The target was a type II toxin-antitoxin system RelE/ParE family toxin from Flavobacteriia, possibly a single domain of it.

Target sequence: MKSFSIRVLKSAVADLDEAYEYYTDINPKLGERFIKIVNATINDLKKYPYYQIRYDSFRMKVINKFPYVIHYTLDEKKQIVFIYGIRNSYQNPKKYPKV

Starting nanobody (VHH), numbered sequentially along the chain: QVQLQESGGGLVQAGGSLRLSCAASGSIYRIKVMGWYRQAPGKEREFVAGIDDDGSTDYADSVKGRFTISRDNAKNTVYLQMNSLKPEDTAVYYCAVSRIPLPVPLRSQKDYFQYWGQGTQVTVSS

The predicted pose of the binder on its target:
């Protein structure tokens, strides 16, 4: 089965860095666990990115055990997952990523 | 905040060698990915070599077999040993680091590096 390539937008890199620093400041091992689970979730999207569209062209994938969600779009023809944001689960929807 | 200090650039004859160093300092918990890029006048910044925190490496095809990337985690320093230098290796060399490992190939990391050095000039005369 052909896997997707990943393109992480600058906004998502910034989101991830912010969340990683937040957890690391609490406990370095917590920061490491967060990143490990985020990367595992992204790797799952490489194999199966077909989760339901939630708003506009965006799909959402919950990050296990942390209150964060990956916001992404999918280009099936080019086989690319575009990761736009890694946002707190309780974020105001008006601040969600836009294309 | 992370600061990068590059050193080891200069002028060298074709066939010669240089060793670049880049020391990271500042608010560093753990550097996960380190790399070297280069930019010749009028060209885009291109991948040269990368190394992750488990020691896996990747190289641009144009430098494979001639350049060796390595890291010293105790010093948060990345090195680029450049052998058999050619005039086409002439460029400003930049180091880059990230605290965030992403599940993408090392040569695809360019847009994800958080911190970049100021660059060091390498000039290879024929």

All structures and outcomes here came from computational prediction, and none was confirmed by experiment.

The first mutant, Y112F in the nanobody's CDR3, underperformed the starting design in silico by a wide margin. Y112 had rested against target V8 and V13 and formed a hydrogen bond with the backbone of V8, which lies in a strand. Phenylalanine kept the ring but lacked the hydroxyl, and the mutant could not be placed reliably on the target. One reading was that a large ring suited this spot only when it had a polar tip to anchor it. The starting design remained the template.

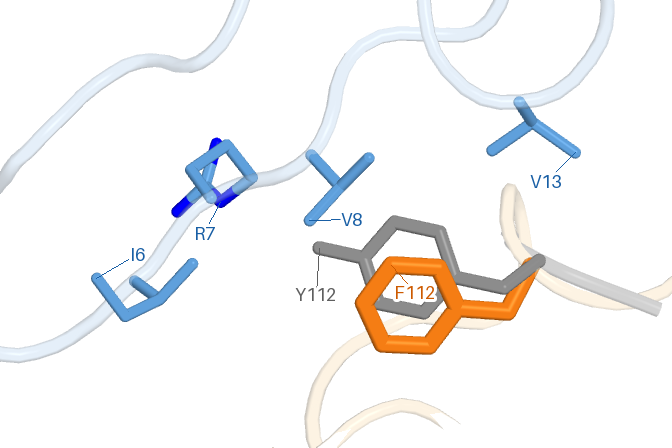
Y112F near target R7, V8 and V13, with the old side chain in gray, the new one in orange and target residues in blue. These views use one predicted model apiece and draw its polar contacts as dashes; a bond that most other predictions lack is treated as absent in the text.

Y29F, in CDR1, left predicted affinity about the same. The tyrosine had lain against target T24 and P28, whereas the phenylalanine only grazed target Y20 and T24. Since that contact could loosen at no evident cost, it probably contributed little in this template. The swap was not kept.

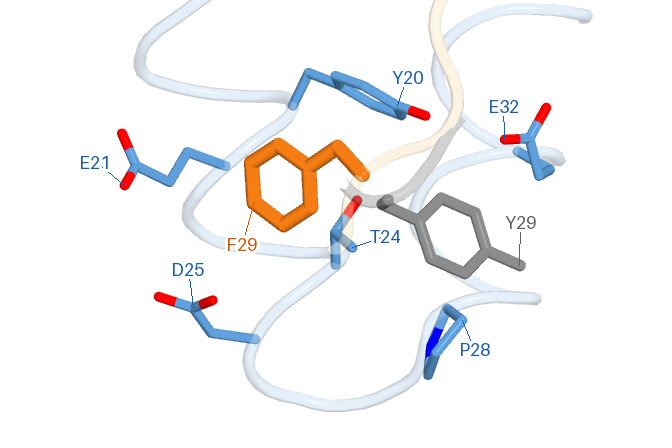
Y29F with target Y20, T24 and P28.

The CDR3 swap R99M was expected to reduce affinity sharply. R99 had formed salt bridges with target D17 and E21 while leaning on Y20. These acidic residues lie one helical turn apart, well spaced to share an arginine's positive charge. Methionine offered a long, flexible chain without the charge, and no dependable pose emerged. The salt bridges therefore looked central to the interface, and R99 stayed.

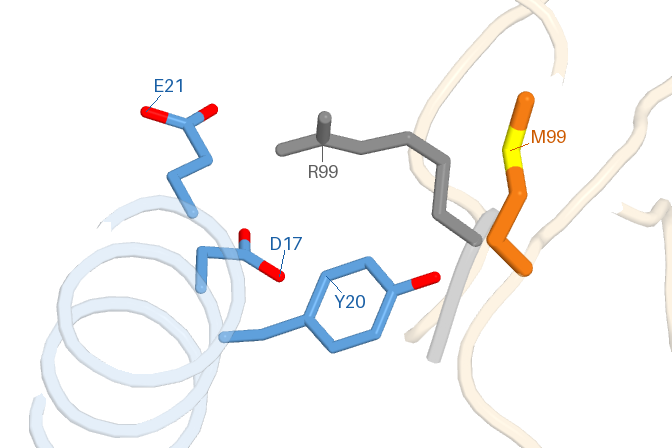
R99M with target D17, Y20 and E21.

K32R, in CDR1, performed on a par with the template in silico. The arginine preserved the lysine's salt bridge to target E32 and added a hydrogen bond to target Y20, while the nanobody's R30 also paired with E32. The extra contacts brought no net benefit, perhaps because polar groups at the surface trade bonds to water for bonds to protein. The template kept K32.

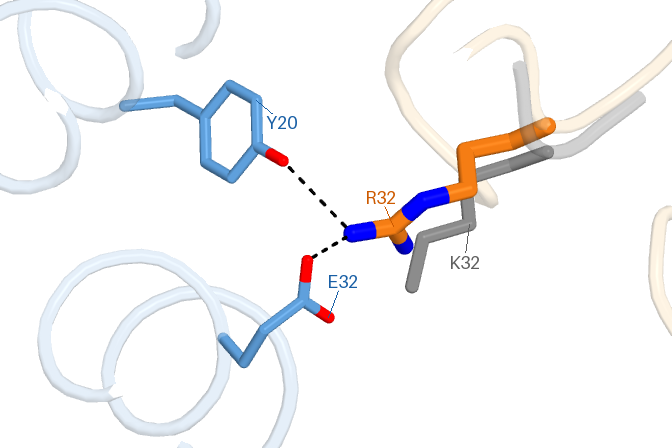
K32R with target Y20 and E32.

With P103W in CDR3, predicted affinity fell steeply. The proline had nestled against N39, I42 and N43 on a target helix, and its backbone had been hydrogen-bonded to target K46. The tryptophan mutant had no trustworthy pose. A bulky indole may have been too large for that surface, and removing the proline may also have loosened the loop. The swap was discarded.

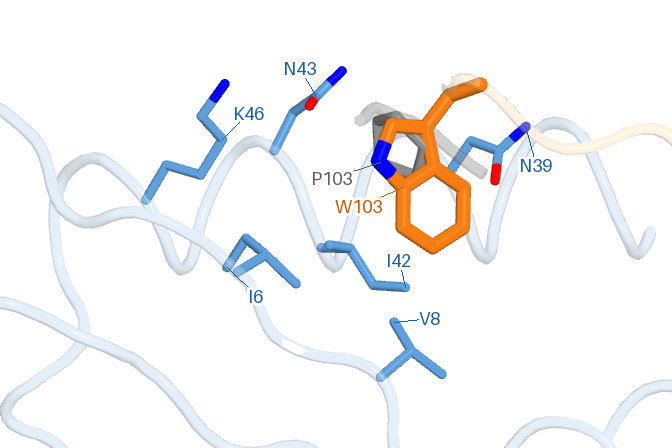
P103W with target N39, I42, N43 and K46.

The double mutant Y29F with L102V underperformed in silico. In the template, Y29 had met target T24 and P28, and L102 in CDR3 had covered target V8. With the hydroxyl removed from one and the other shortened, the placement of the nanobody became uncertain. Y29F alone had been neutral, which pointed to L102V or to the combination, but this mutant could not separate the two. Neither swap was retained.

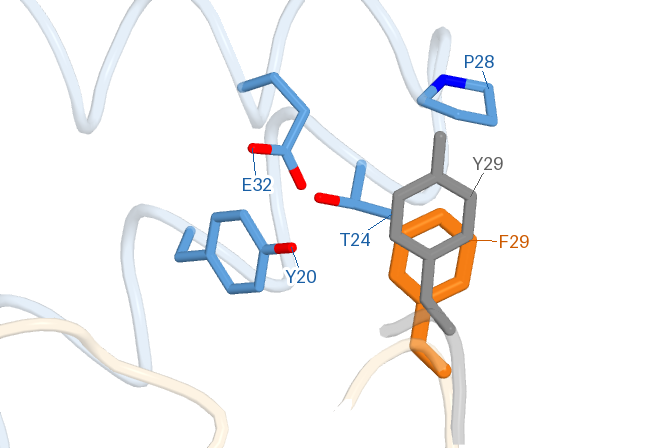
The Y29F swap of the double mutant, with target Y20, T24 and P28.

Y112V was expected to enhance affinity. The valine gave up both the tyrosine's hydrogen bond and its packing at target V8, but stayed against target V13. Elsewhere, the nanobody's R30 gained a salt bridge with target D17. The hydrogen bond at position 112 was thus dispensable, and its loss could not fully explain Y112F. A compact nonpolar side chain may have let the loop settle more comfortably than an unanchored ring did. This mutant became the template.

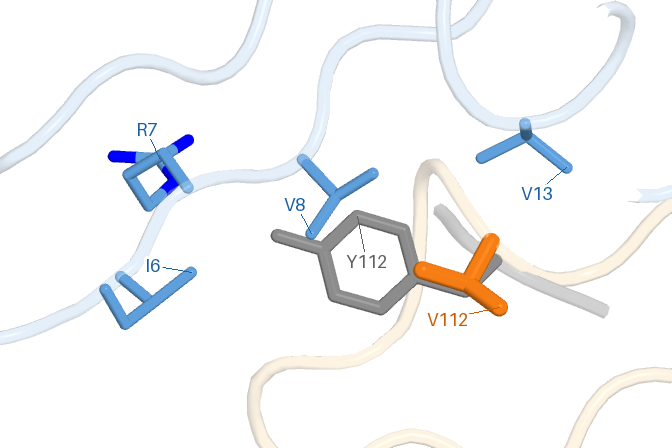
Y112V with target V8 and V13.

At the same position, V112D underperformed heavily in silico. The valine had made a nonpolar contact with target V13, and the aspartate mutant yielded no credible complex. Because the two side chains are similar in size, charge was the likelier cause: a carboxylate is costly to strip of water beside a hydrophobic residue. V112 stayed.

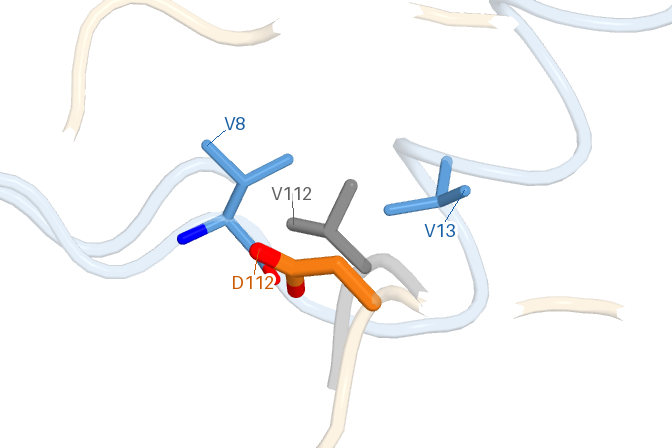
V112D with target V8 and V13.

L102V on its own made no appreciable difference to predicted affinity. Valine reached target V8 just as leucine had, so either aliphatic side chain seemed adequate there. The earlier double mutant's decline may have required both swaps, or may have depended on the older template with Y112. The template kept L102.

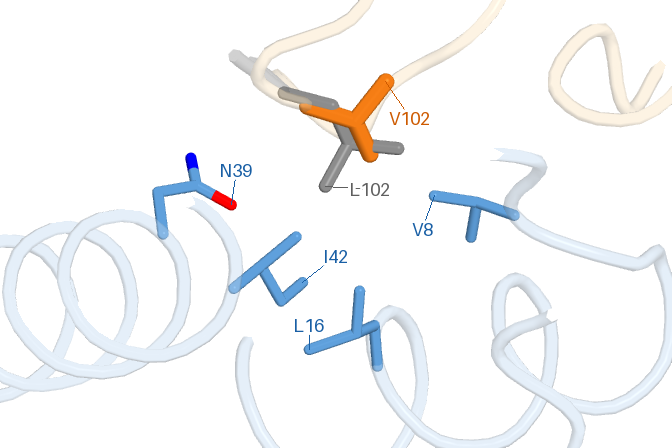
L102V with target V8, L16 and I42.

I100W, in CDR3, was expected to reduce affinity. In this template the isoleucine had touched target V13, L16 and D17. The tryptophan left V13, kept L16 and D17, and extended to Y20 and I35. The nanobody's R99 gained packing with target Y20 and its V112 with target V8, while R30 lost its salt bridge to D17 and P101 lost contact with I35. The wider reach did not pay off, possibly because the indole strained its surroundings, and the swap was dropped.

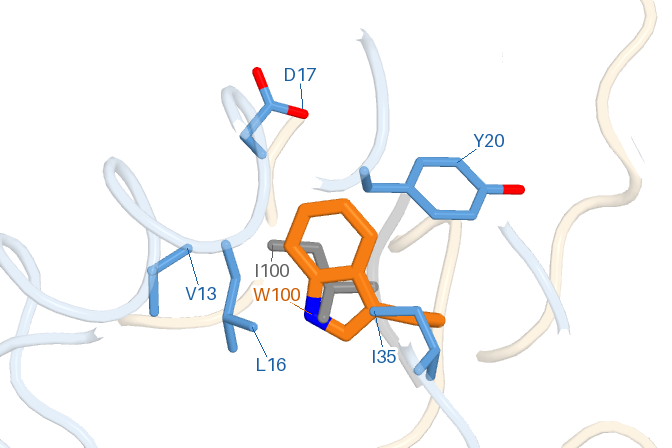
I100W with target V13, L16, D17, Y20 and I35.

I100F outperformed the template in silico. Like tryptophan, phenylalanine moved off target V13 and spanned L16, D17, Y20 and I35. Again R99 settled against Y20, and the links from R30 to D17 and from P101 to I35 disappeared. Such similar contacts did not explain the opposite outcomes. Plausibly the smaller, wholly nonpolar ring filled this largely hydrophobic patch better than isoleucine, without the bulk or polar NH of an indole. F100 was carried forward.

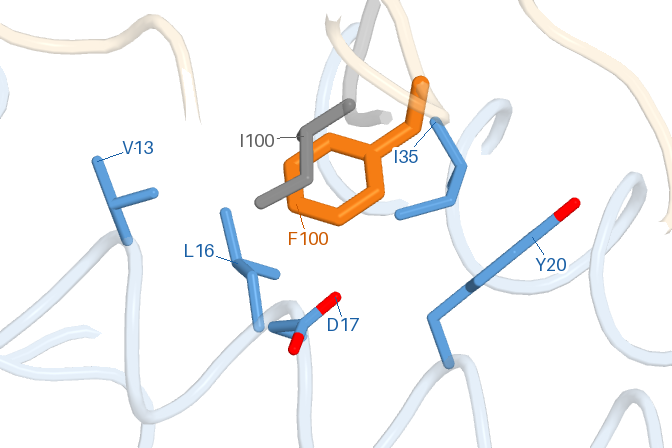
I100F with target V13, L16, D17, Y20 and I35.

F100G caused a large drop in predicted affinity. Glycine removed the ring that had covered target L16, D17, Y20 and I35, and the nanobody no longer found a convincing pose. The swap presumably left the patch unfilled and made the loop more flexible. Together with the other variants, it suggested that position 100 needed a substantial hydrophobic side chain, with an upper limit on size. The template was unchanged.

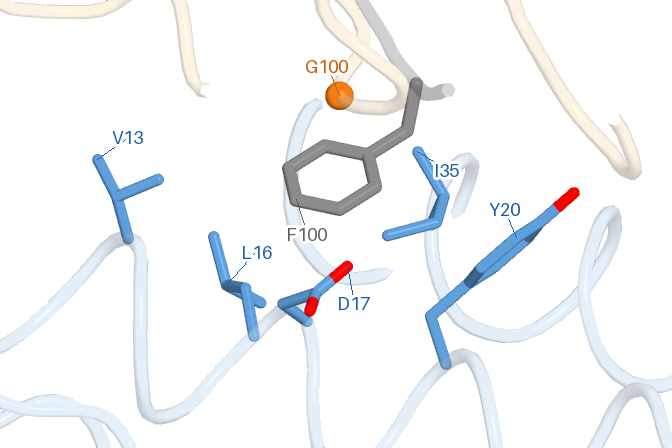
F100G laid onto the earlier design's pose, with target L16, D17, Y20 and I35.

The neighboring swap P101D was expected to enhance affinity. Both proline and aspartate hydrogen-bonded to target N39 through the backbone, so the local contact did not account for the gain. The new interactions appeared in CDR1, where Y29 formed a hydrogen bond with target E21 and R30 both lay against and hydrogen-bonded to target Y20. Releasing the proline's backbone constraint may have allowed the nanobody to seat itself a little differently. This mutant became the template.

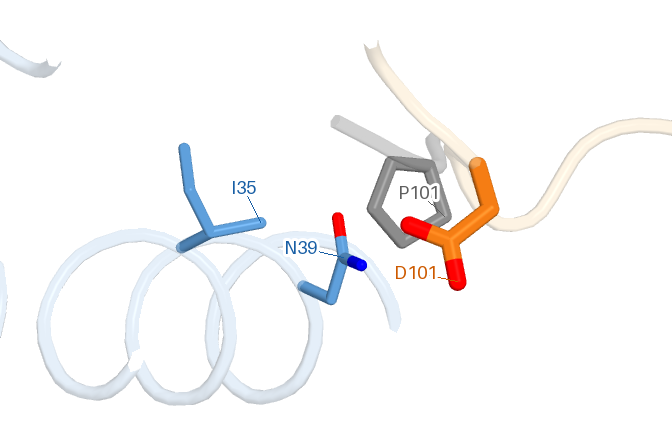
P101D with target I35 and N39.

D111N, also in CDR3, matched the template in silico. The aspartate had formed a salt bridge with target R7 and rested on target K10. Asparagine stayed on K10 and exchanged the salt bridge for a hydrogen bond to the backbone of target V8. One polar interaction apparently made up for the other, so a negative charge was not required here. D111 was kept.

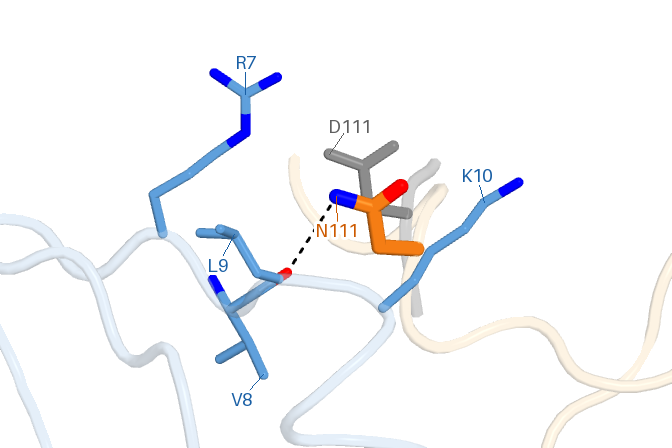
D111N with target R7, V8 and K10.

The paired CDR3 swaps D101N and K110E outperformed the template in silico. N101 maintained the backbone hydrogen bond to target N39, and neither lysine nor glutamate at position 110 made a lasting contact with the target. Direct contacts therefore left the gain unexplained. Removing one negative charge and reversing a positive one might have improved longer-range electrostatics or the loop's shape, but neither swap could be credited alone. Both entered the template.

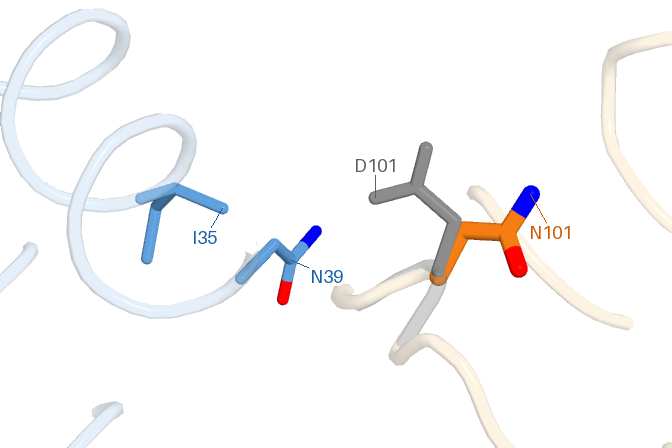
The D101N swap of the double mutant, with target I35 and N39.

Predicted affinity was essentially unchanged by V104I in CDR3. Both side chains lay against I6 in the target's strand, and the added methyl group found no new partner. A small branched hydrophobe seemed sufficient, and the template retained V104.

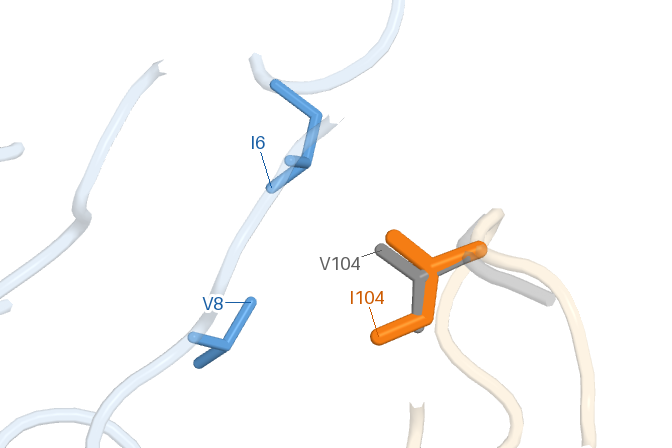
V104I with target I6 and V8.

D111I was expected to reduce affinity substantially. In this template the aspartate had rested on target K10, whereas the isoleucine only brushed target V8, L9, K10 and V13. The CDR1 contacts of Y29 with target E21 and of R30 with target Y20 also vanished, suggesting that the disturbance spread across the interface. As asparagine had been tolerated, the position appeared to favor a small polar side chain over a branched hydrophobic one. The swap was rejected.

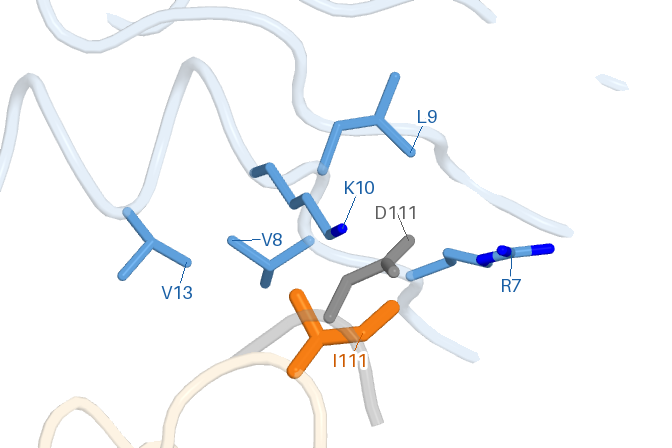
D111I with target V8, L9, K10 and V13.

The best design overall carried I100F, P101N, K110E and Y112V. It far outperformed the starting nanobody in silico, and its interface was predicted with confidence.

Final sequence: QVQLQESGGGLVQAGGSLRLSCAASGSIYRIKVMGWYRQAPGKEREFVAGIDDDGSTDYADSVKGRFTISRDNAKNTVYLQMNSLKPEDTAVYYCAVSRFNLPVPLRSQEDVFQYWGQGTQVTVSS

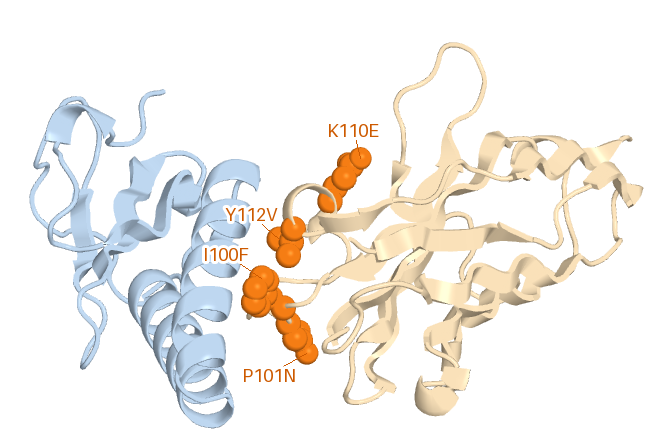
The final complex, with the target in pale blue, the nanobody in pale orange and the side chains that differ from the start as orange spheres.

Taken together, the predictions favored a binder that gripped this target mainly through CDR3. They called for a positive side chain at 99, where arginine paired with target D17 and E21, and a phenylalanine-sized hydrophobe at 100 over target L16, Y20 and I35. Proline at 103 suited target N39, I42 and N43, and valine was the best residue tried at 112, against target V13. Aliphatic residues at 102 and 104 covered target V8 and I6 with some latitude in size. Position 101 reached target N39 through its backbone and accepted aspartate or asparagine, as did position 111 beside target K10. Further support came from Q114 at target V13 and D17, and from Y29 and R30 in CDR1 at target Y20, E21 and E32, though neither swap at 29 or 32 improved the design.

The predictions disfavored losing the charge at 99, glycine or tryptophan at 100, tryptophan at 103, isoleucine at 111, and phenylalanine or aspartate at 112. They rewarded side chains whose size and polarity matched the local surface more consistently than they rewarded added contacts.